# Fitting a nanobody to a nucleotidyltransferase domain

A tyrosine stands on a helix of our target, offering a partner both a flat ring and a hydroxyl group. A phenylalanine and a tryptophan share its helix, and several aspartates lie on the nearby strand and loop. The target is a polymerase beta nucleotidyltransferase domain-containing protein from Anaerolineae, and the binder is a nanobody. All structures and binding outcomes here are computed, not measured.

The target: MSIDIKAAKKSFVARQQKRFEQQETIRIAVLDKVRKAIPAIVARYADVEAVYLFGSILRPGAFTYDSDIDVAVEKISAEEYFRLWQDLETALPDWAIDLRDLPPDTNFTRQIYRTGEKIYGG

The starting nanobody: QVQLQESGGGLVQAGGSLRLSCAASGHVKRMLNAGWFRQAPGKEREFVGAIWWSGITISYADSVKDRFTISRDNAKNTVYLEMNNLKPEDTAVYYCAARVKVIKSGGKLRSLFYWGQGTQVTVSS

Predicted structure:
């Protein structure tokens, strides 16, 4: 009984570690891709002041294959918002994009400034 | 399965009015930012206007400003385009697009973008 239980626990832990490592490989690869692709796209948008990544893509162990890529944009018009959304979907077809604007003086915007990763702008 | 469906298109004489609707259906928590686009034959799809989920920010293309009005009914998960003083150059297929908070398996919420199927608006002189 004790040996069989120990072997089962070891096997369970090993499978969990392998799934974590596989997920982390994906997260790191996607993070590297978006750090390059998103700024290249946003550069065509003259009024955009900054772009941040946020959410699970920034957290080890939190990003899975059905996670969103969470993107926040500072200073974007309504027309540019939907156009940028379309451009991002075209460039990153394997991932759902959650595109958020950053209205001034909101708790969301303050949280993004505090914890987000700026990938575009000064 | 979540879908956006436009309705209210049709044939109208120049100077007339139409009201388009775009309703989100399926396992939908709420419709968020939404926009209207149109595509005339042989032309690229162009922006018409948009409304934020808060309802405060509304934007229009210059060509339709002062003639078109966007509004929303959050209880019905519906966005409207009221078109007045229609001109033949407004003839197009009108599409809505929206970011929608959807309910996935297990009650998990996701924000996803959808396009509608389009509704034809034809303005005769």
């Amino acid at each position: 009984m004790s040996i069989d239980i120990k072997a089962a626990k070891k096997s369970f832990v090993a499978r969990q570690q392998k799934r974590f490592e596989q997920q982390e490989t994906i997260r790191i690869a996607v993070l590297d891709k978006v750090r390059k692709a998103i700024p290249a796209i946003v550069a065509r948008y003259a009024d955009v002041e900054a772009v941040y990544l946020f959410g699970s893509i920034l957290r080890p162990g939190a990003f899975t294959y059905d996670s969103d890529i969470d993107v926040a944009v500072e200073k974007i018009s309504a027309e540019e918002y939907f156009r940028l959304w379309q451009d991002l979907e075209t460039a990153l077809p394997d991932w759902a994009i959650d595109l958020r604007d950053l209205p001034p003086d909101t708790n969301f915007t303050r949280q993004i400034y505090r914890t987000g990763e700026k990938i575009y702008g000064g | 399965q979540v879908q956006l469906q436009e309705s209210g298109g049709g044939l109208v004489q120049a100077g007339g009015s139409l009201r388009l609707s775009c309703a989100a259906s399926g396992h939908v928590k709420r419709m968020l930012n939404a926009g209207w686009f149109r595509q005339a034959p042989g032309k690229e799809r162009e922006f018409v206007g948009a409304i934020w989920w808060s309802g405060i920010t509304i934007s229009y293309a210059d060509s339709v400003k002062d003639r078109f009005t966007i509004s929303r009914d959050n209880a019905k998960n519906t966005v409207y385009l009221e078109m007045n003083n229609l001109k033949p150059e407004d003839t197009a297929v009108y599409y809505c697009a929206a970011r929608v908070k959807v309910i996935k398996s297990g009650g998990k919420l996701r924000s996803l973008f959808y396009w509608g199927q389009g509704t034809q608006v034809t303005v005769s002189s």

Numbering runs sequentially along each chain and follows no antibody scheme. At the start, the nanobody's framework residue F37 rests on target F82, and F47 on target A78 and E79. In CDR1, the first binding loop, N33 lies against target Y81 and hydrogen-bonds to it. In CDR2, W52 covers target A78, Y81 and D101, with a hydrogen bond to D101. In CDR3, F113 meets the target's aromatic patch of Y81, F82 and W85, while R99 and R110 form salt bridges with target D98 and D68, respectively. Every edit is made in the nanobody, and each variant is built from the best design so far and compared with it.

## The acidic loop and the helix face

What happens when R110L trades a charge for a hydrocarbon side chain? The variant is less likely to bind, by the model, and is set aside. R110 pairs with target D68 and hydrogen-bonds to the backbone of target D66, and leucine can do neither. That loss is a plausible cause, although the variant cannot be placed on the target with confidence.

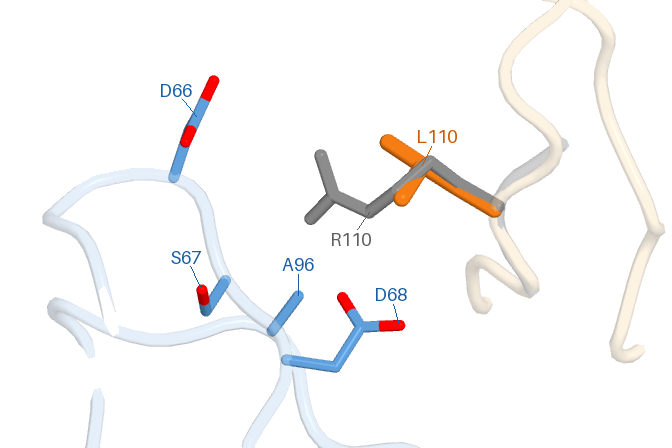
R110L is laid onto the earlier design's pose, with the old side chain gray, the new one orange, and target D66, S67, D68 and A96 blue. Dashes in these pictures mark polar contacts in a single prediction; the text follows the consensus of the predictions, so the two can differ.

How does a ring in CDR1, N33F, fare? It is predicted to impair binding, so the starting design stays. Phenylalanine might in principle stack with target Y81, but it gives up asparagine's hydrogen bond to that tyrosine and needs more room. No reliable arrangement of the complex emerges, so either explanation remains an inference.

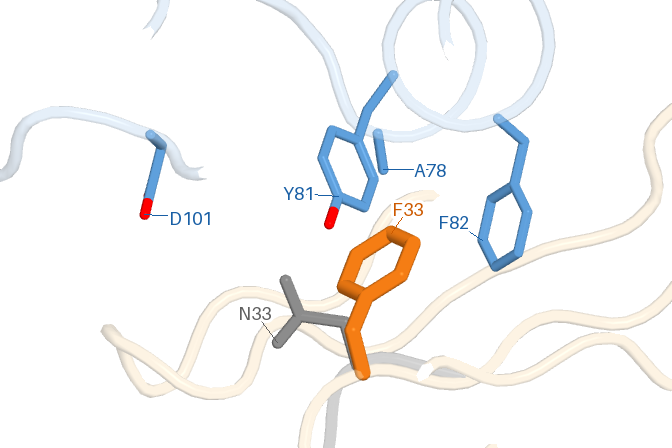
N33F is shown with target A78, Y81, F82 and D101.

Suppose two small side chains grow together, as in A34W+S111H? By the model, binding becomes less likely, and neither edit is kept. Beforehand, A34 only grazes target F82, and S111 is just within reach of target D68 and D98. A light contact need not mean there is space for a ring. Crowding is possible, but the new complex is too uncertain to read, and we cannot blame either edit alone.

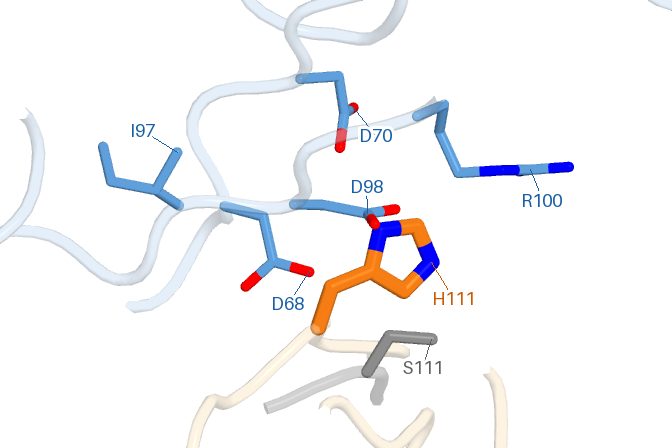
S111H, with the variant laid onto the earlier design's pose, appears beside target D68, D70, I97, D98 and R100.

And what of another pair, A34V+L112R? This variant is far more likely to bind, by the model, and becomes the best design so far. V34 still only brushes target F82. Where L112 hardly reached target A96, R112 lies against it and forms a salt bridge with target D68. Meanwhile the nanobody's R110 loses its own bridge to D68, and W52 gains contact with F82. A long, positive side chain suits this acidic loop, so it is tempting to credit the arginine, but the gain belongs to the pair.

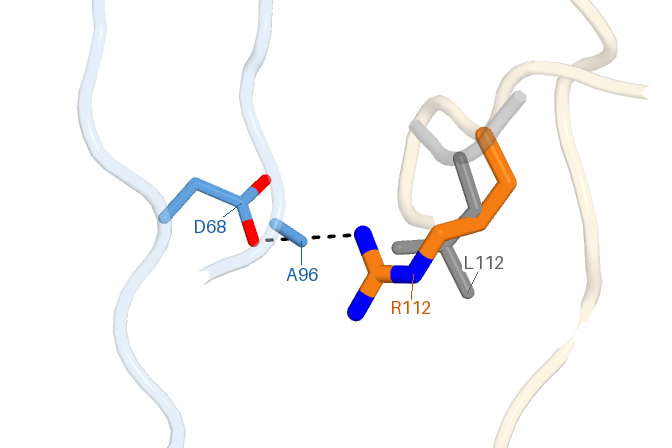
L112R is shown with target D68 and A96.

## CDR1 and CDR2 around target Y81 and D101

Does it matter if N33D keeps the shape of a side chain but adds a negative charge? The edit is predicted to impair binding and is dropped. D33 still lies against target Y81 and hydrogen-bonds to it, yet the nanobody's W52 loses its hydrogen bond to target D101. A carboxylate may be unwelcome so near that aspartate, even with its own contacts intact.

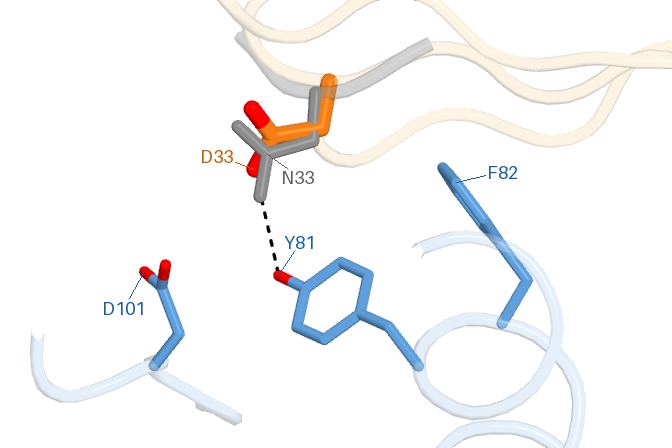
N33D appears alongside target Y81, F82 and D101.

What does a little more bulk in CDR2, A50V, do? It leaves the nanobody less likely to bind, by the model, so alanine stays. A50 skims target A78 and F82, whereas V50 settles against A78. However, the nanobody's W52 loses both its contact with F82 and its hydrogen bond to target D101. Valine seems to gain its contact at a neighbor's expense.

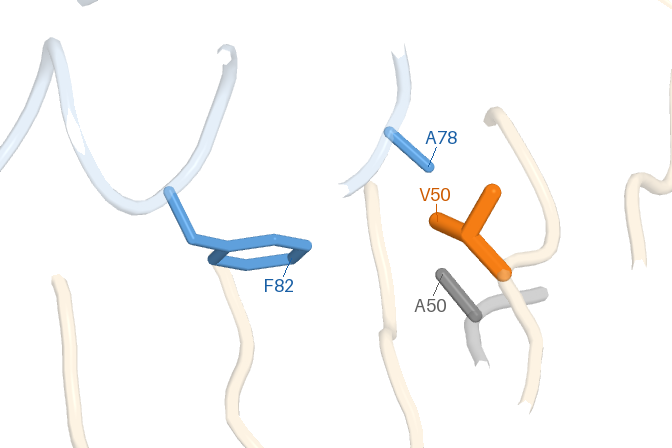
A50V is shown next to target A78 and F82.

What if that neighbor itself shrinks, through W52F? Predicted binding improves, and this is now the best design so far. F52 keeps tryptophan's contacts with target A78, Y81, F82 and D101, though it has no ring NH to donate to D101. The nanobody's N33 now hydrogen-bonds to that aspartate instead. Perhaps the smaller ring covers the surface adequately while letting the asparagine reach a new partner.

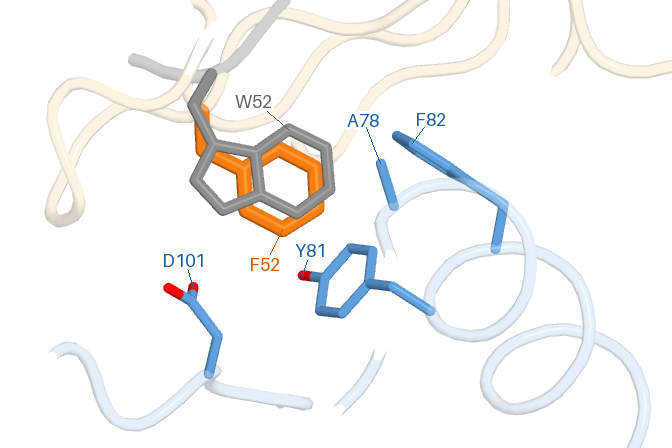
W52F sits among target A78, Y81, F82 and D101.

Farther along CDR2, how does S54V compare? Predicted binding is about the same, and serine is retained. The S54 hydroxyl hydrogen-bonds to target D101, while V54 gives that up and leans on target P103. A polar contact is exchanged for a nonpolar one, and the effects may roughly cancel.

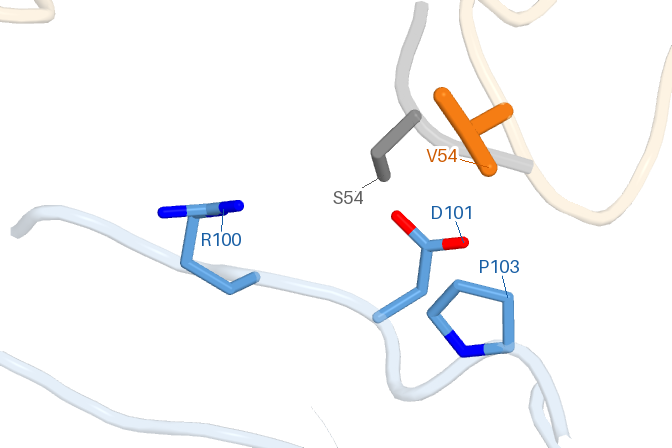
S54V is drawn with target R100, D101 and P103.

## The polar contacts at target D68 and Y81

What follows when R112Q puts a neutral amide beside the acidic loop? The model makes this variant less likely to bind, and arginine remains. Q112 has no lasting contact with the target, so the salt bridge to D68 and the packing against A96 are gone. Elsewhere, the nanobody's R110 gains a hydrogen bond to the backbone of target D66 and W115 meets target W85, while F52 leaves target F82. Because V34 is unchanged, this comparison suggests that the arginine contributes in its own right, probably through charge and reach.

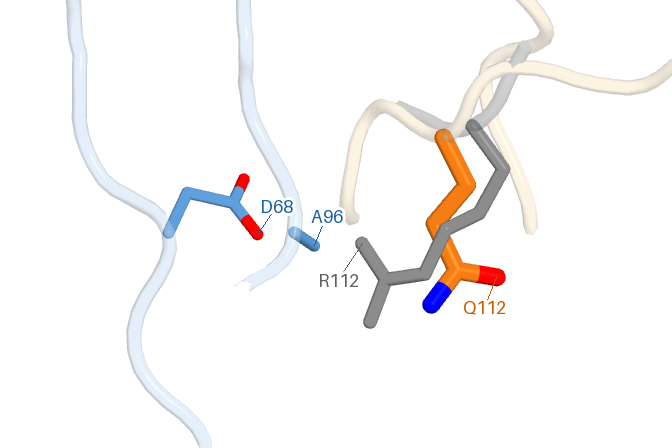
R112Q is shown beside target D68 and A96.

Back in CDR1, how does a shorter polar side chain, N33S, serve? It is predicted to impair binding greatly and is discarded. By now N33 hydrogen-bonds to both target Y81 and D101, besides resting on the tyrosine. S33 makes only glancing contact with Y81 and F82, and the nanobody's F52 loses its hold on F82. Serine is probably too short to span the same partners.

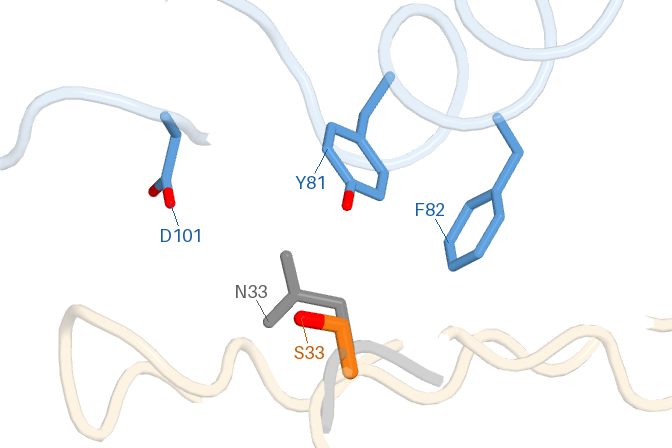
N33S appears with target Y81, F82 and D101.

What about N33L, which is closer to asparagine in size? This variant is far less likely to bind, by the model, and is not kept. Leucine has a similar branched outline but cannot hydrogen-bond to target Y81 or D101. There is no trustworthy placement to inspect, though the result suggests that size alone does not satisfy this position.

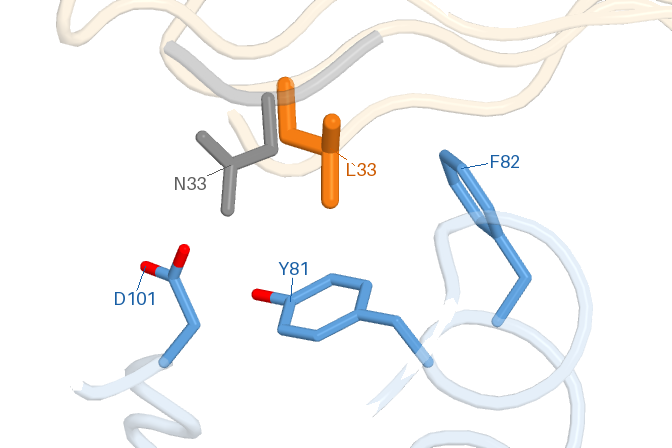
N33L is drawn near target Y81, F82 and D101.

Where does N33T land, with both a hydroxyl and a methyl group? Predicted binding is strongly impaired, so N33 stays. T33 nestles against target Y81 and F82 but lacks the hydrogen bonds to Y81 and D101, and the nanobody's F52 slips off F82. Its R110 gains packing, a salt bridge and a backbone hydrogen bond with target D66, which apparently cannot make up for the missing amide.

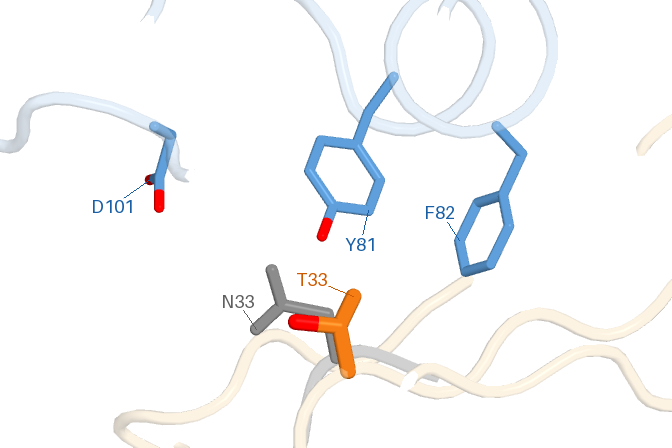
N33T is shown against target Y81, F82 and D101.

## The strand and the aromatic patch

What comes of removing a CDR3 side chain altogether, with S111G? The edit is predicted to improve binding, giving a new best design so far. Like serine, G111 scarcely reaches target D68 and D98, so the local contacts do not explain the gain. Farther off, the nanobody's W115 comes to rest on target W85. Glycine allows backbone angles that other residues resist, and it may help the loop settle.

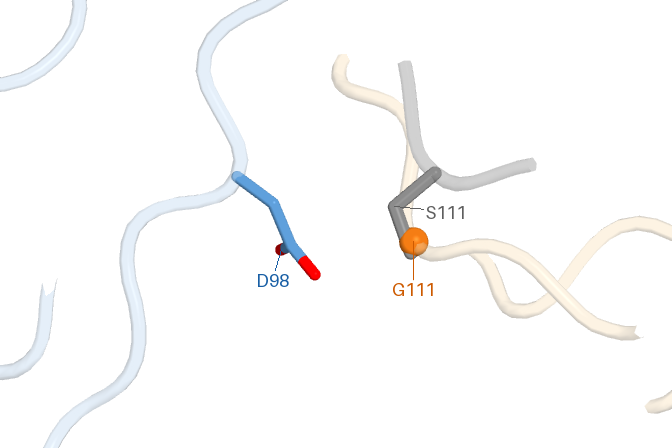
S111G appears next to target D98.

How does the interface respond when F52I swaps a ring for a branched chain? Binding is less likely, by the model, and phenylalanine is kept. In the best design so far, F52 touches target A78, Y81 and D101. I52 reaches only A78, and the nanobody's N33 loses its hydrogen bond to D101. Hydrophobicity alone seems insufficient here: phenylalanine may offer the breadth that isoleucine lacks without the bulk of tryptophan.

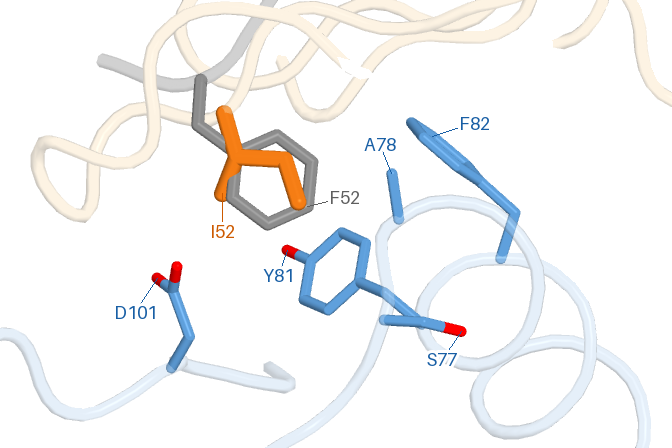
F52I is drawn among target S77, A78, Y81, F82 and D101.

And a similar swap in CDR3, F113L? This variant is more likely to bind, by the model, and takes over as the best design so far. F113 contacts target Y81, F82, W85 and L99, whereas L113 keeps only F82 and W85. Around it, the nanobody's R99 gains contact with W85 as W115 loses it, and the backbone of G111 forms a hydrogen bond to target D98. The smaller side chain may let CDR3 sit closer to the strand.

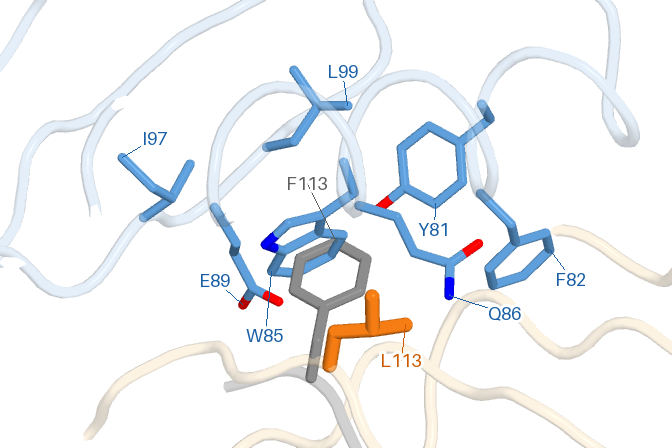
F113L is shown with target Y81, F82, W85, Q86, E89, I97 and L99.

What do two conservative edits, N33D+S54T, do together? They are predicted to impair binding severely, and neither is carried forward. D33 loses asparagine's hydrogen bonds to target Y81 and D101 and merely brushes Y81 and F82. S54 lies against target P103 at this stage, while T54 finds no stable contact. The earlier N33D result makes the aspartate a suspect, but S54T is never tried alone, so its share is unknown.

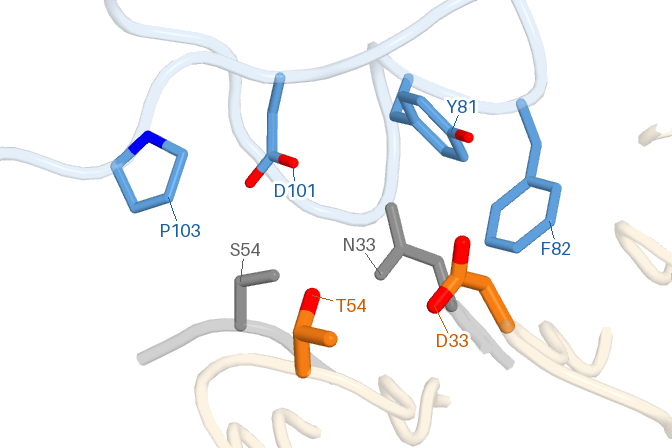
N33D+S54T appears with target Y81, F82, D101 and P103.

## The whole interface

The best design overall carries A34V+W52F+S111G+L112R+F113L. By the model, it is far more likely to bind than the starting nanobody, and its interface is predicted with confidence.

Its sequence: QVQLQESGGGLVQAGGSLRLSCAASGHVKRMLNVGWFRQAPGKEREFVGAIFWSGITISYADSVKDRFTISRDNAKNTVYLEMNNLKPEDTAVYYCAARVKVIKSGGKLRGRLYWGQGTQVTVSS

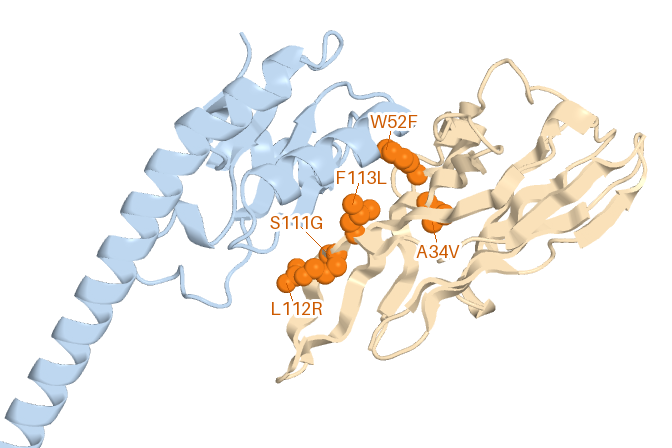
The final complex has the target in pale blue and the nanobody in pale orange, with side chains that differ from the start as orange spheres.

So what does this target want from a binder? At target Y81 and D101, the predictions favor asparagine at nanobody position 33, a neutral amide that hydrogen-bonds to both. Every replacement tried there, whether acidic, smaller or hydrophobic, is predicted to impair binding. Beside it, position 52 does better with phenylalanine than with tryptophan or isoleucine.

Along the helix, the predictions favor hydrophobic side chains that leave room for their neighbors. The nanobody's F37, A97 and L113 gather at target F82, L113 also meets target W85, and F47 covers target A78 and E79, while W115 ends up against target Q86. Leucine is preferred to phenylalanine at 113, and alanine to valine at 50. Position 54 accepts serine or valine, and V34 is carried along without separate evidence of its worth.

At the acidic loop and strand, the predictions favor arginines. In the final complex, the nanobody's R99 pairs with target D98 despite the like charge of target R100 nearby, and both R110 and R112 bridge to target D68. Between them, glycine is favored at 111, where its backbone bonds to D98. The edits to avoid, by the model, are those that neutralize R110 or R112, replace the amide at 33, remove the ring at 52, or add bulk that disturbs a neighbor's contacts.